# Editing a helical minibinder against an Hpt domain

The target is an Hpt domain-containing protein from Sinirhodobacter, and the sequence used here may be one domain of it. The binding site lies on helices and combines hydrophobic side chains with many acidic ones.

Target sequence: MIDWDRVTELRAEVGAEEFAEVVDLFLDEVETTLARLGQTPGQLEDELHFLKGSAWNLGFREFGALCQDGERRCVAGQEASVDPAAVRASYARSKQAFMARAAEFLSAA

Starting binder, a 90-residue minibinder: DEDDEEEEERRYRIKRAALRVALRILFILYFPDEENDERDIDRIVEELMKYRAEEIIKILEEAAKFFKGRPSVVDGIMERILRRLLRYSQ

Structure prediction before any mutation:
């Protein structure tokens, strides 16, 4: 679900003391996008594209794979087959798993 | 004044860290088939850190237009992220 090696890399890249705040800021934007996902005609592909890139950069492996699958469906003209509620549910599970272990990473060195 | 210097240094580190993350996401999204050296990203970050947050946003918006030819939902989302993250340094 979470690529913890990637999370560790990201923490090293941004700095241990800065990691928690930077992650919170990016997750806030992901959640804003998820709340509006699929509500504007023609934007679903781009929304999933952003969510995919953010997910992979932050280590949300399973959520990122789901976003990639949805993006591929949009490219193939199958936008109606994408279920935004399923995407939000996958994110919620991923965030819960991340936060359950986050103390090791968010509490800086 | 020692506390002021420590707080200013903390804000600088957060601005730098946030900019690095934003740029890496942009590279993943716009250049998925290209290999980008992390040293190149760090070099761009150090150059952009010389500018005010508003100026950085304009530079990145112009670069995005060059590579895509037109704004997109991704560009708008990234602009909001950058505005929030980079204002930490003010």

The binder's first helix runs from an acidic patch on the target (E13, E17, E18 and E21) across V22 and F26 toward H49 and N57. Its fourth helix covers target L25, F26 and F50 and reaches the acids D28, E29 and D46.

All structures and binding effects here are computed, not measured, and may be mistaken. Each step edits the incumbent, the best design so far, and is compared with it. Edited positions always belong to the binder.

## Step 1: I to D at position 28

I28, in the first helix, only grazes target G53 and N57. The predicted effect of D on binding is favorable, and this variant becomes the incumbent. Binder D28 hydrogen-bonds to target N57, and binder I14 picks up contact with target E21. A short polar side chain probably suits the N57 amide better than a poorly packed hydrophobe does.

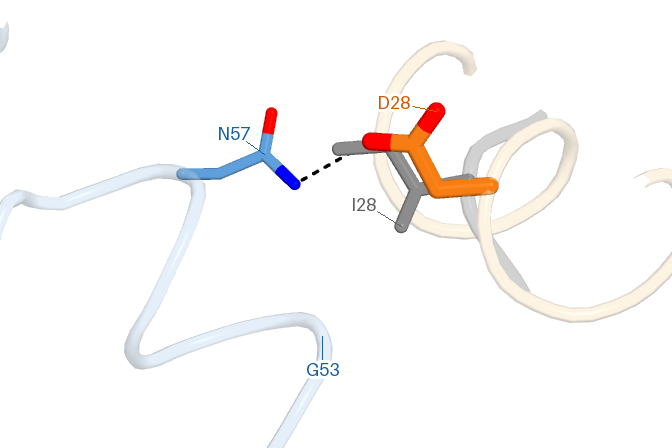
I to D at position 28 near target G53 and N57, with the old side chain gray, the new one orange and target residues blue. These views use one predicted model apiece and draw its polar contacts as dashes; some don't hold up in repeat predictions, and the text doesn't count them.

## Step 2: I to Q at position 25, R to Y at position 80, R to K at position 84

Binder I25 rests on target F26, S54 and N57. In the fourth helix, R80 pairs with target E29 but lies near the like-charged R36, while R84 touches target L25 and pairs with D28 and E29. Given these edits, predicted binding drops, and the incumbent stays. The model cannot place the variant reliably. Burying an amide or disturbing the salt bridges could each be responsible.

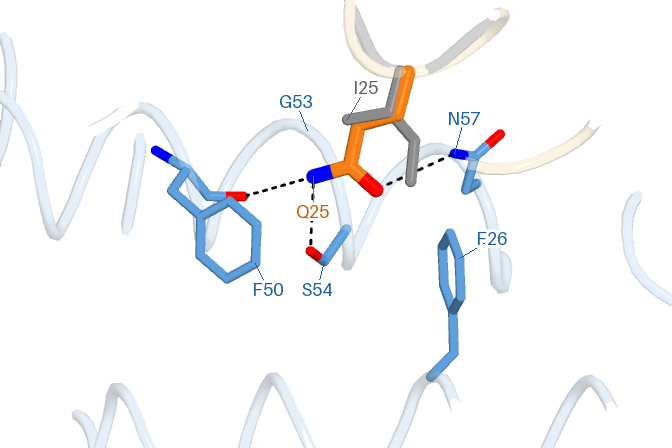
I to Q at position 25, with target F26, F50, G53, S54 and N57.

## Step 3: V to Y at position 74

V74, in the fourth helix, brushes target D46, H49 and F50. Carrying Y, the binder is predicted to bind much like the incumbent, so the edit is not kept. The new ring lies against target F50 but brings no evident benefit.

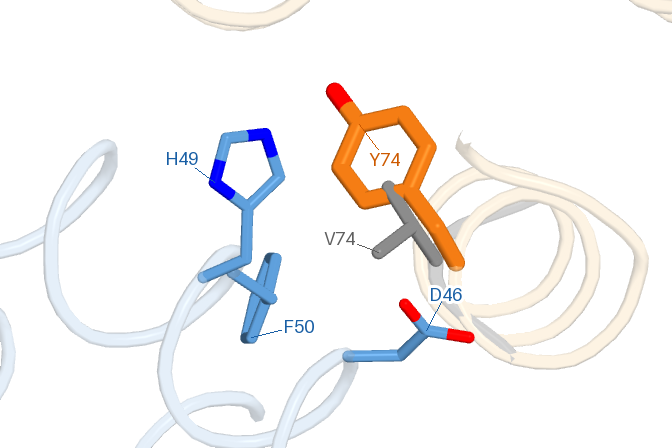
V to Y at position 74, with target D46, H49 and F50.

## Step 4: I to L at position 25, R to Q at position 70, I to F at position 81

Binder I25 contacts target F26, S54 and N57, loop residue R70 has no lasting contact, and I81 meets target F26, E29 and F50. The computed verdict is stabilizing for binding, and all three edits carry forward.

Binder L25 now lies on target F26, F50 and G53, F81 lies on F26 and E29, and Q70 stays clear. Binder A17 gains contact with target E18, I77 reaches E47, and V73 makes a backbone hydrogen bond to D46, while R84 loses its salt bridge to target D28. A better fit around the target's aromatic rings is plausible, but no edit can be credited alone.

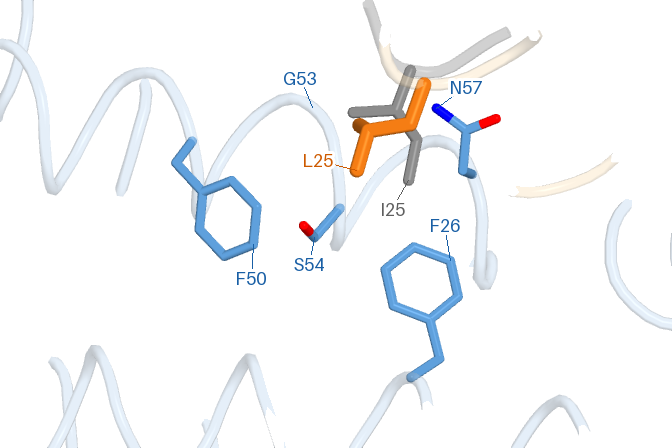
I to L at position 25, with target F26, F50, G53, S54 and N57.

## Step 5: L to Q at position 29

L29, in the first helix, packs against target H49 and F50 and makes a backbone hydrogen bond to H49. With Q, the modelled association deteriorates sharply, and the edit is dropped. No dependable pose emerges. Glutamine offers the same backbone, so the likely loss is leucine's hydrophobic cover over the two rings.

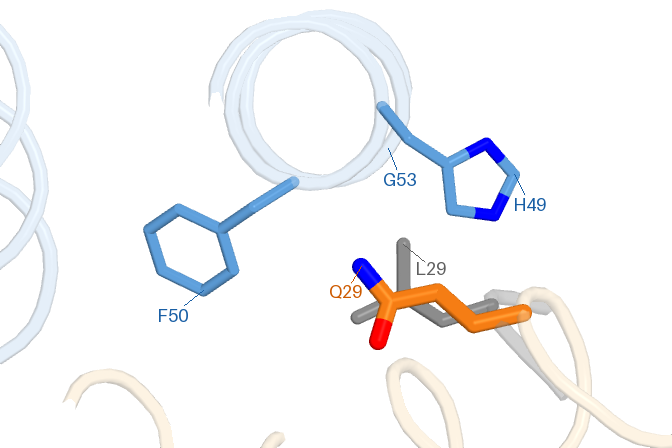
L to Q at position 29, with target H49, F50 and G53.

## Step 6: G to R at position 76

G76, in the fourth helix, makes no consistent target contact. The predicted effect of R is neutral, and the incumbent stands. The arginine only skims target Q43, which suggests a peripheral position.

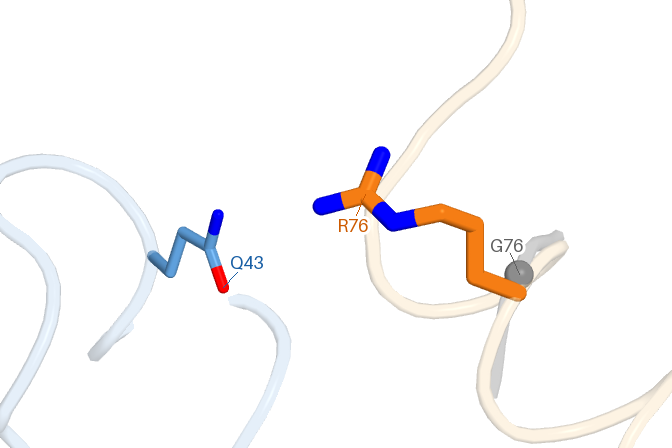
G to R at position 76, with target Q43.

## Step 7: E to D at position 38

E38, in the second helix, sits near the like-charged target E13. Given D, computed binding stays level, and E is retained. Binder R80 gains contact with target T32, but the shorter acid is still close to E13, so any repulsion probably remains.

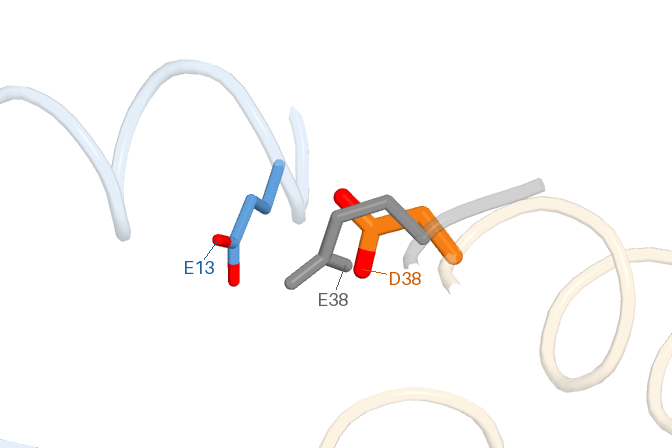
E to D at position 38, with target E13.

## Step 8: V to Y at position 74, G to R at position 76

V74 now rests on target D46, and G76 has no regular partner. Carrying both edits, the design is predicted to be a weaker binder than the incumbent and is set aside. Y74 contacts target D46 and H49, R76 makes no lasting contact, and binder V73 loses its hydrogen bond to D46. Each edit was neutral alone, though Y74 was tested on an earlier incumbent. The combination or the changed background may unsettle this end of the helix.

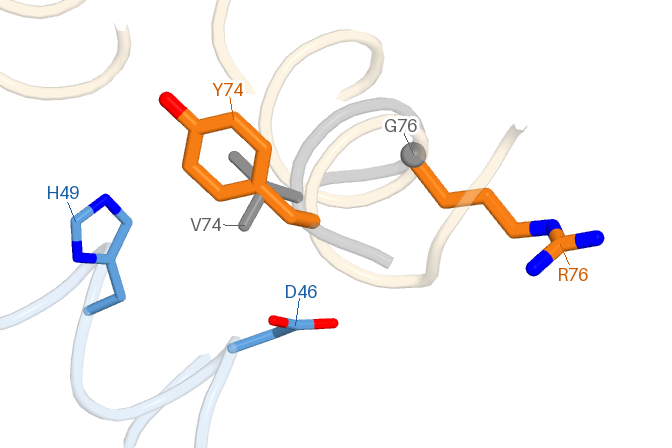
V to Y at position 74 and G to R at position 76, with target D46 and H49.

## Step 9: F to N at position 81, R to K at position 84

F81 covers target F26 and E29. R84 lies along target L25, D28 and E29, pairing with E29 and hydrogen-bonding to T32. The predicted verdict is strongly destabilizing, and neither edit is kept.

N81 scarcely reaches target L25 and E29, and K84 keeps only the salt bridge. Binder L85 gains contact with target F26, but A17, V21 and V73 each lose an interaction. Lost aromatic packing and the loss of arginine's broad guanidinium group are both plausible causes.

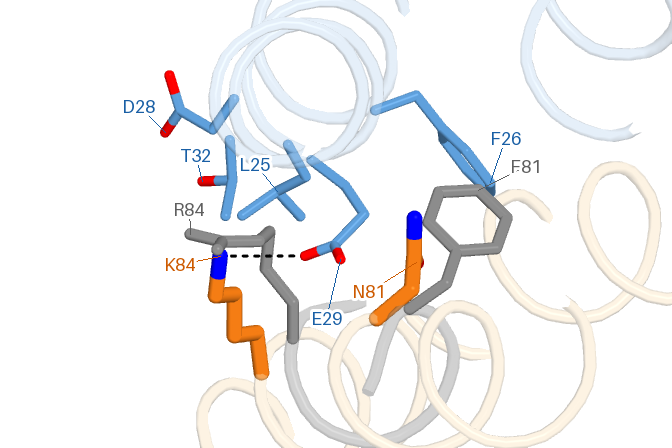
F to N at position 81 and R to K at position 84, with target L25, F26, D28, E29 and T32.

## Step 10: E to Q at position 38

Binder E38 still lies near target E13. With Q, the modelled association seems to hold, and the incumbent is unchanged. The like-charge pairing disappears, as do binder V73's bond to target D46 and I77's contact with E47. Together with step 7, this suggests that the charge here matters little.

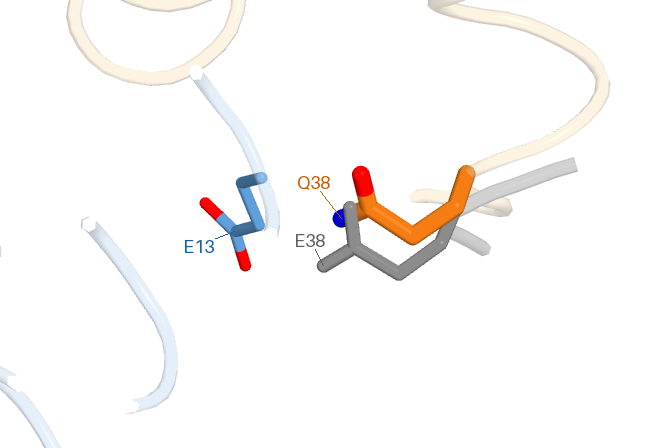
E to Q at position 38, with target E13.

## Step 11: V to I at position 21, R to M at position 84

V21, in the first helix, sits against target V22 and F26, while R84 engages target L25, D28, E29 and T32. The predicted effect is severely detrimental, and the pair is discarded. The variant has no reliable pose. Isoleucine may crowd a snug site, and methionine cannot form a salt bridge, but this step cannot separate the two.

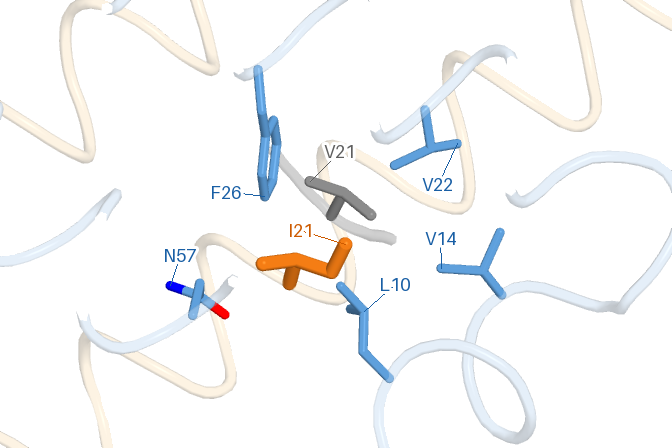
V to I at position 21, with target L10, V14, V22, F26 and N57.

## Step 12: A to V at position 17, L to I at position 85

A17, in the first helix, touches target V14 and E18, and L85, in the fourth, touches target L25. Given these edits, predicted binding falls steeply, so both are dropped. V17 keeps only target V14, and I85 has no stable contact. Binder R13 loses its interactions with target E17 and E18, and V21 leaves V22. Branching close to the backbone may fit poorly at either position and displace the helices.

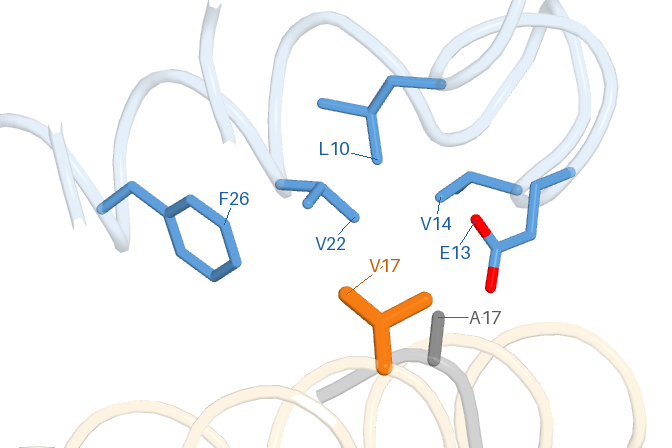
A to V at position 17, with the old binder laid onto the new pose and target L10, E13, V14, V22 and F26 drawn.

## Step 13: R to W at position 84

R84 spans target L25, D28 and E29, with a salt bridge to E29 and a hydrogen bond to T32. Carrying W, the design is predicted to bind far more weakly than the incumbent, which stays. No trustworthy pose is found. This edit isolates the position, and it suggests that the acidic patch favors a long, flexible cation over a bulky neutral ring.

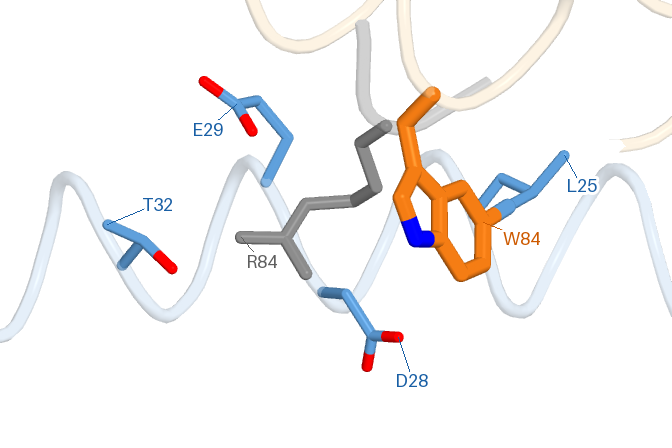
R to W at position 84, with target L25, D28, E29 and T32.

## Step 14: I to F at position 14, G to R at position 76

I14, in the first helix, contacts target E18 and E21, while G76 has no steady partner. The computed verdict is stabilizing, and both edits enter the incumbent.

F14 keeps those contacts and extends to target V22 and L25, whereas R76 just brushes Q43. Binder R20 gains a hydrogen bond to the backbone of target E13, R10 loses its salt bridge to E21, and Y88 leaves target L25. Since R76 alone was neutral on the same incumbent, the ring's wider hydrophobic reach is the likelier cause.

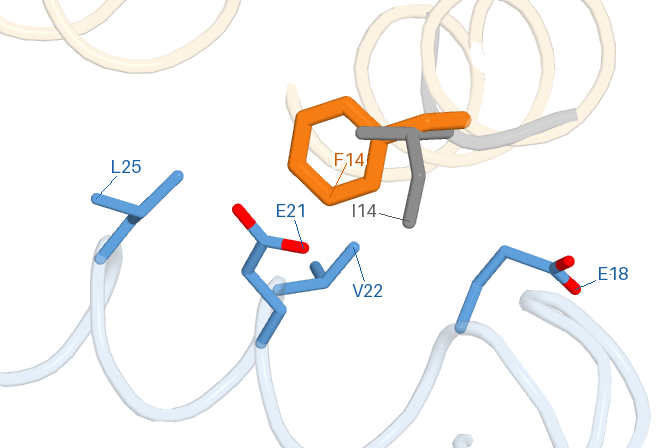
I to F at position 14, with target E18, E21, V22 and L25.

## Step 15: F to A at position 66

F66, in the third helix, has no persistent contact with the target. With A, the modelled association seems to improve, and the edit is carried forward. A66 also stays away from the target, and binder R20 loses its new hydrogen bond. The contacts do not explain the gain.

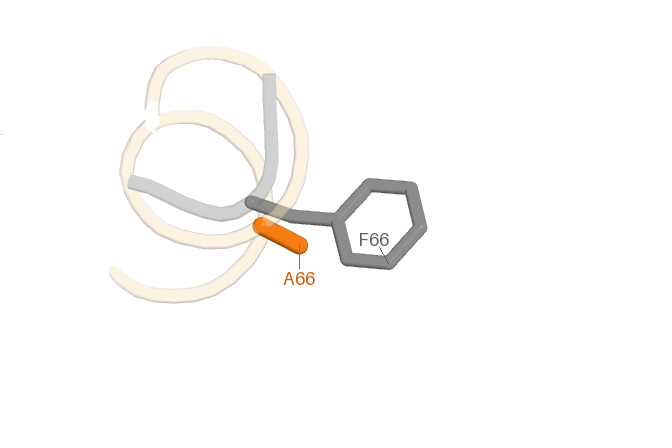
F to A at position 66, with no target residue close enough to be drawn.

## Step 16: R to S at position 52, V to Y at position 74, D to A at position 75

Of these residues, only V74 steadily touches the target, at D46. R52 is in a loop and D75 is in the fourth helix. The predicted effect is highly detrimental, and none of the edits is kept. The pose becomes uncertain, leaving it unclear whether the tyrosine or changes within the binder are responsible.

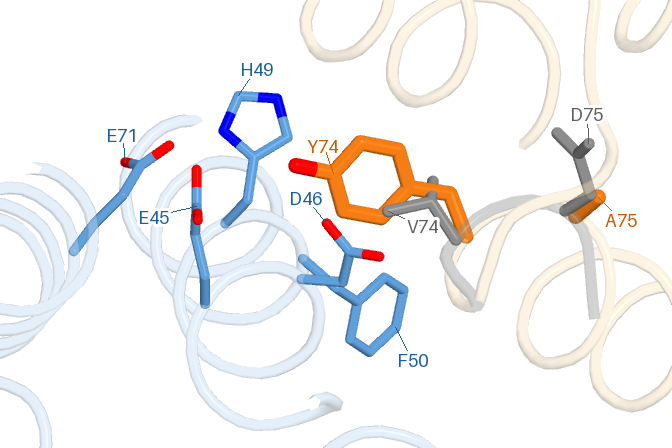
V to Y at position 74 and D to A at position 75, with target E45, D46, H49, F50 and E71.

## Step 17: A to G at position 17, Q to N at position 70, V to Y at position 74

A17 meets target V14 and E18, Q70 has no regular contact, and V74 meets target D46. Given these edits, computed binding drops sharply, and the incumbent stays.

G17 only grazes target E13 and V14, N70 remains clear, and Y74 stays on D46. Along the first helix, F14 loses target L25, V21 loses V22, and binder L25 loses F50. Glycine removes a packing methyl and tends to destabilize helices, which could explain this, although the other edits may contribute.

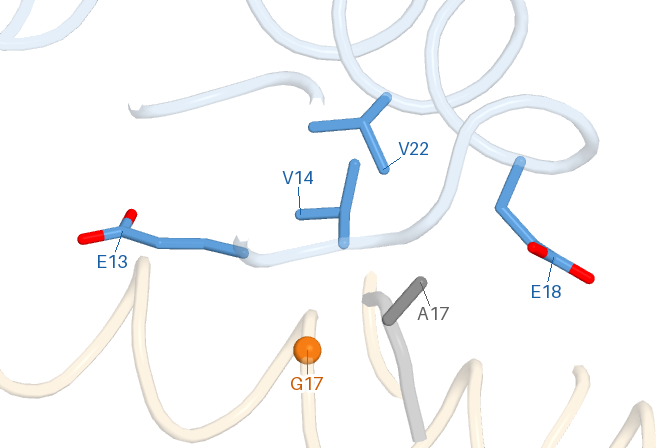
A to G at position 17, with target E13, V14, E18 and V22.

## Step 18: V to A at position 45, V to Y at position 74, Y to K at position 88

V45, in the second helix, and Y88, in a loop, lack steady target contacts, while V74 touches target D46. Carrying these edits, the design is expected to be a much weaker binder and is set aside.

A45 stays clear, Y74 spreads over target D46, H49 and F50, and K88 touches target L25 and pairs with E21. However, F14 loses target L25, binder D28 loses its bond to N57, and R80 loses a hydrogen bond to T33. The new contacts may come at the cost of the overall fit, with no single edit clearly to blame.

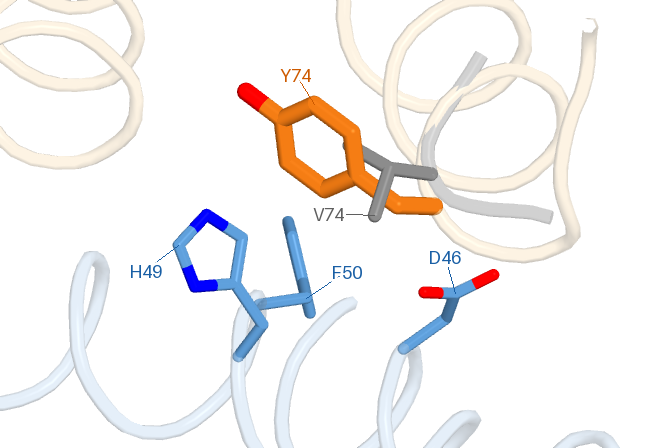
V to Y at position 74, with target D46, H49 and F50.

## Step 19: I to Y at position 77

I77, in the fourth helix, rests on target F50. The predicted verdict on Y is strongly destabilizing, and I is retained. Y77 still touches F50, and binder R84 regains its salt bridge to target D28. But binder L25 loses target F50, V74 loses D46, and R80 loses its bond to T33. The larger ring probably pushes its neighbors out of place.

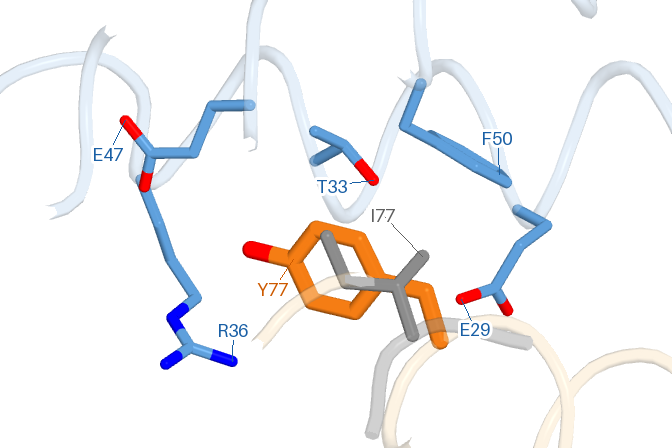
I to Y at position 77, with target E29, T33, R36, E47 and F50.

## The final design

The best design is the incumbent from step 15. It carries F14, L25, D28, A66, Q70, R76 and F81, has a confidently modelled interface, and is predicted to bind far better than the start.

Final binder: DEDDEEEEERRYRFKRAALRVALRLLFDLYFPDEENDERDIDRIVEELMKYRAEEIIKILEEAAKAFKGQPSVVDRIMERFLRRLLRYSQ

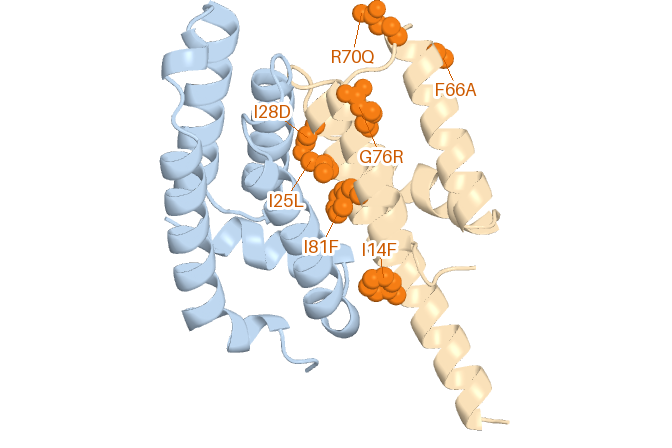
The final complex, with the target pale blue, the binder pale orange and side chains that differ from the start shown as orange spheres.

## What this target wants from a binder

The predictions favor a closely fitted hydrophobic center. Binder V21, L25, L29, I77, M78 and F81 cover target F26 and F50, while F14 and L85 cover target L25. Position 14 appears to benefit from an aromatic ring, whereas position 77 favors isoleucine over tyrosine. Alanine at 17 seems the right size, although valine and glycine were tried only alongside other edits.

Around that center, the predictions favor polar partners: aspartate at 28 for target N57, and arginine at 84 for E29 and T32. Binder R13, R24 and R80 also pair with target acids, though none was tested alone. Positions 38 and 76 look tolerant, and alanine at 66 is favored for reasons the interface does not reveal.

The changes to avoid, on these predictions, are glutamine at 29, tyrosine at 77 and replacing R84. Variants with polar residues at 25 or 81 also fare poorly, and tyrosine at 74 is at best neutral. An added contact appears most useful when the surrounding packing survives it.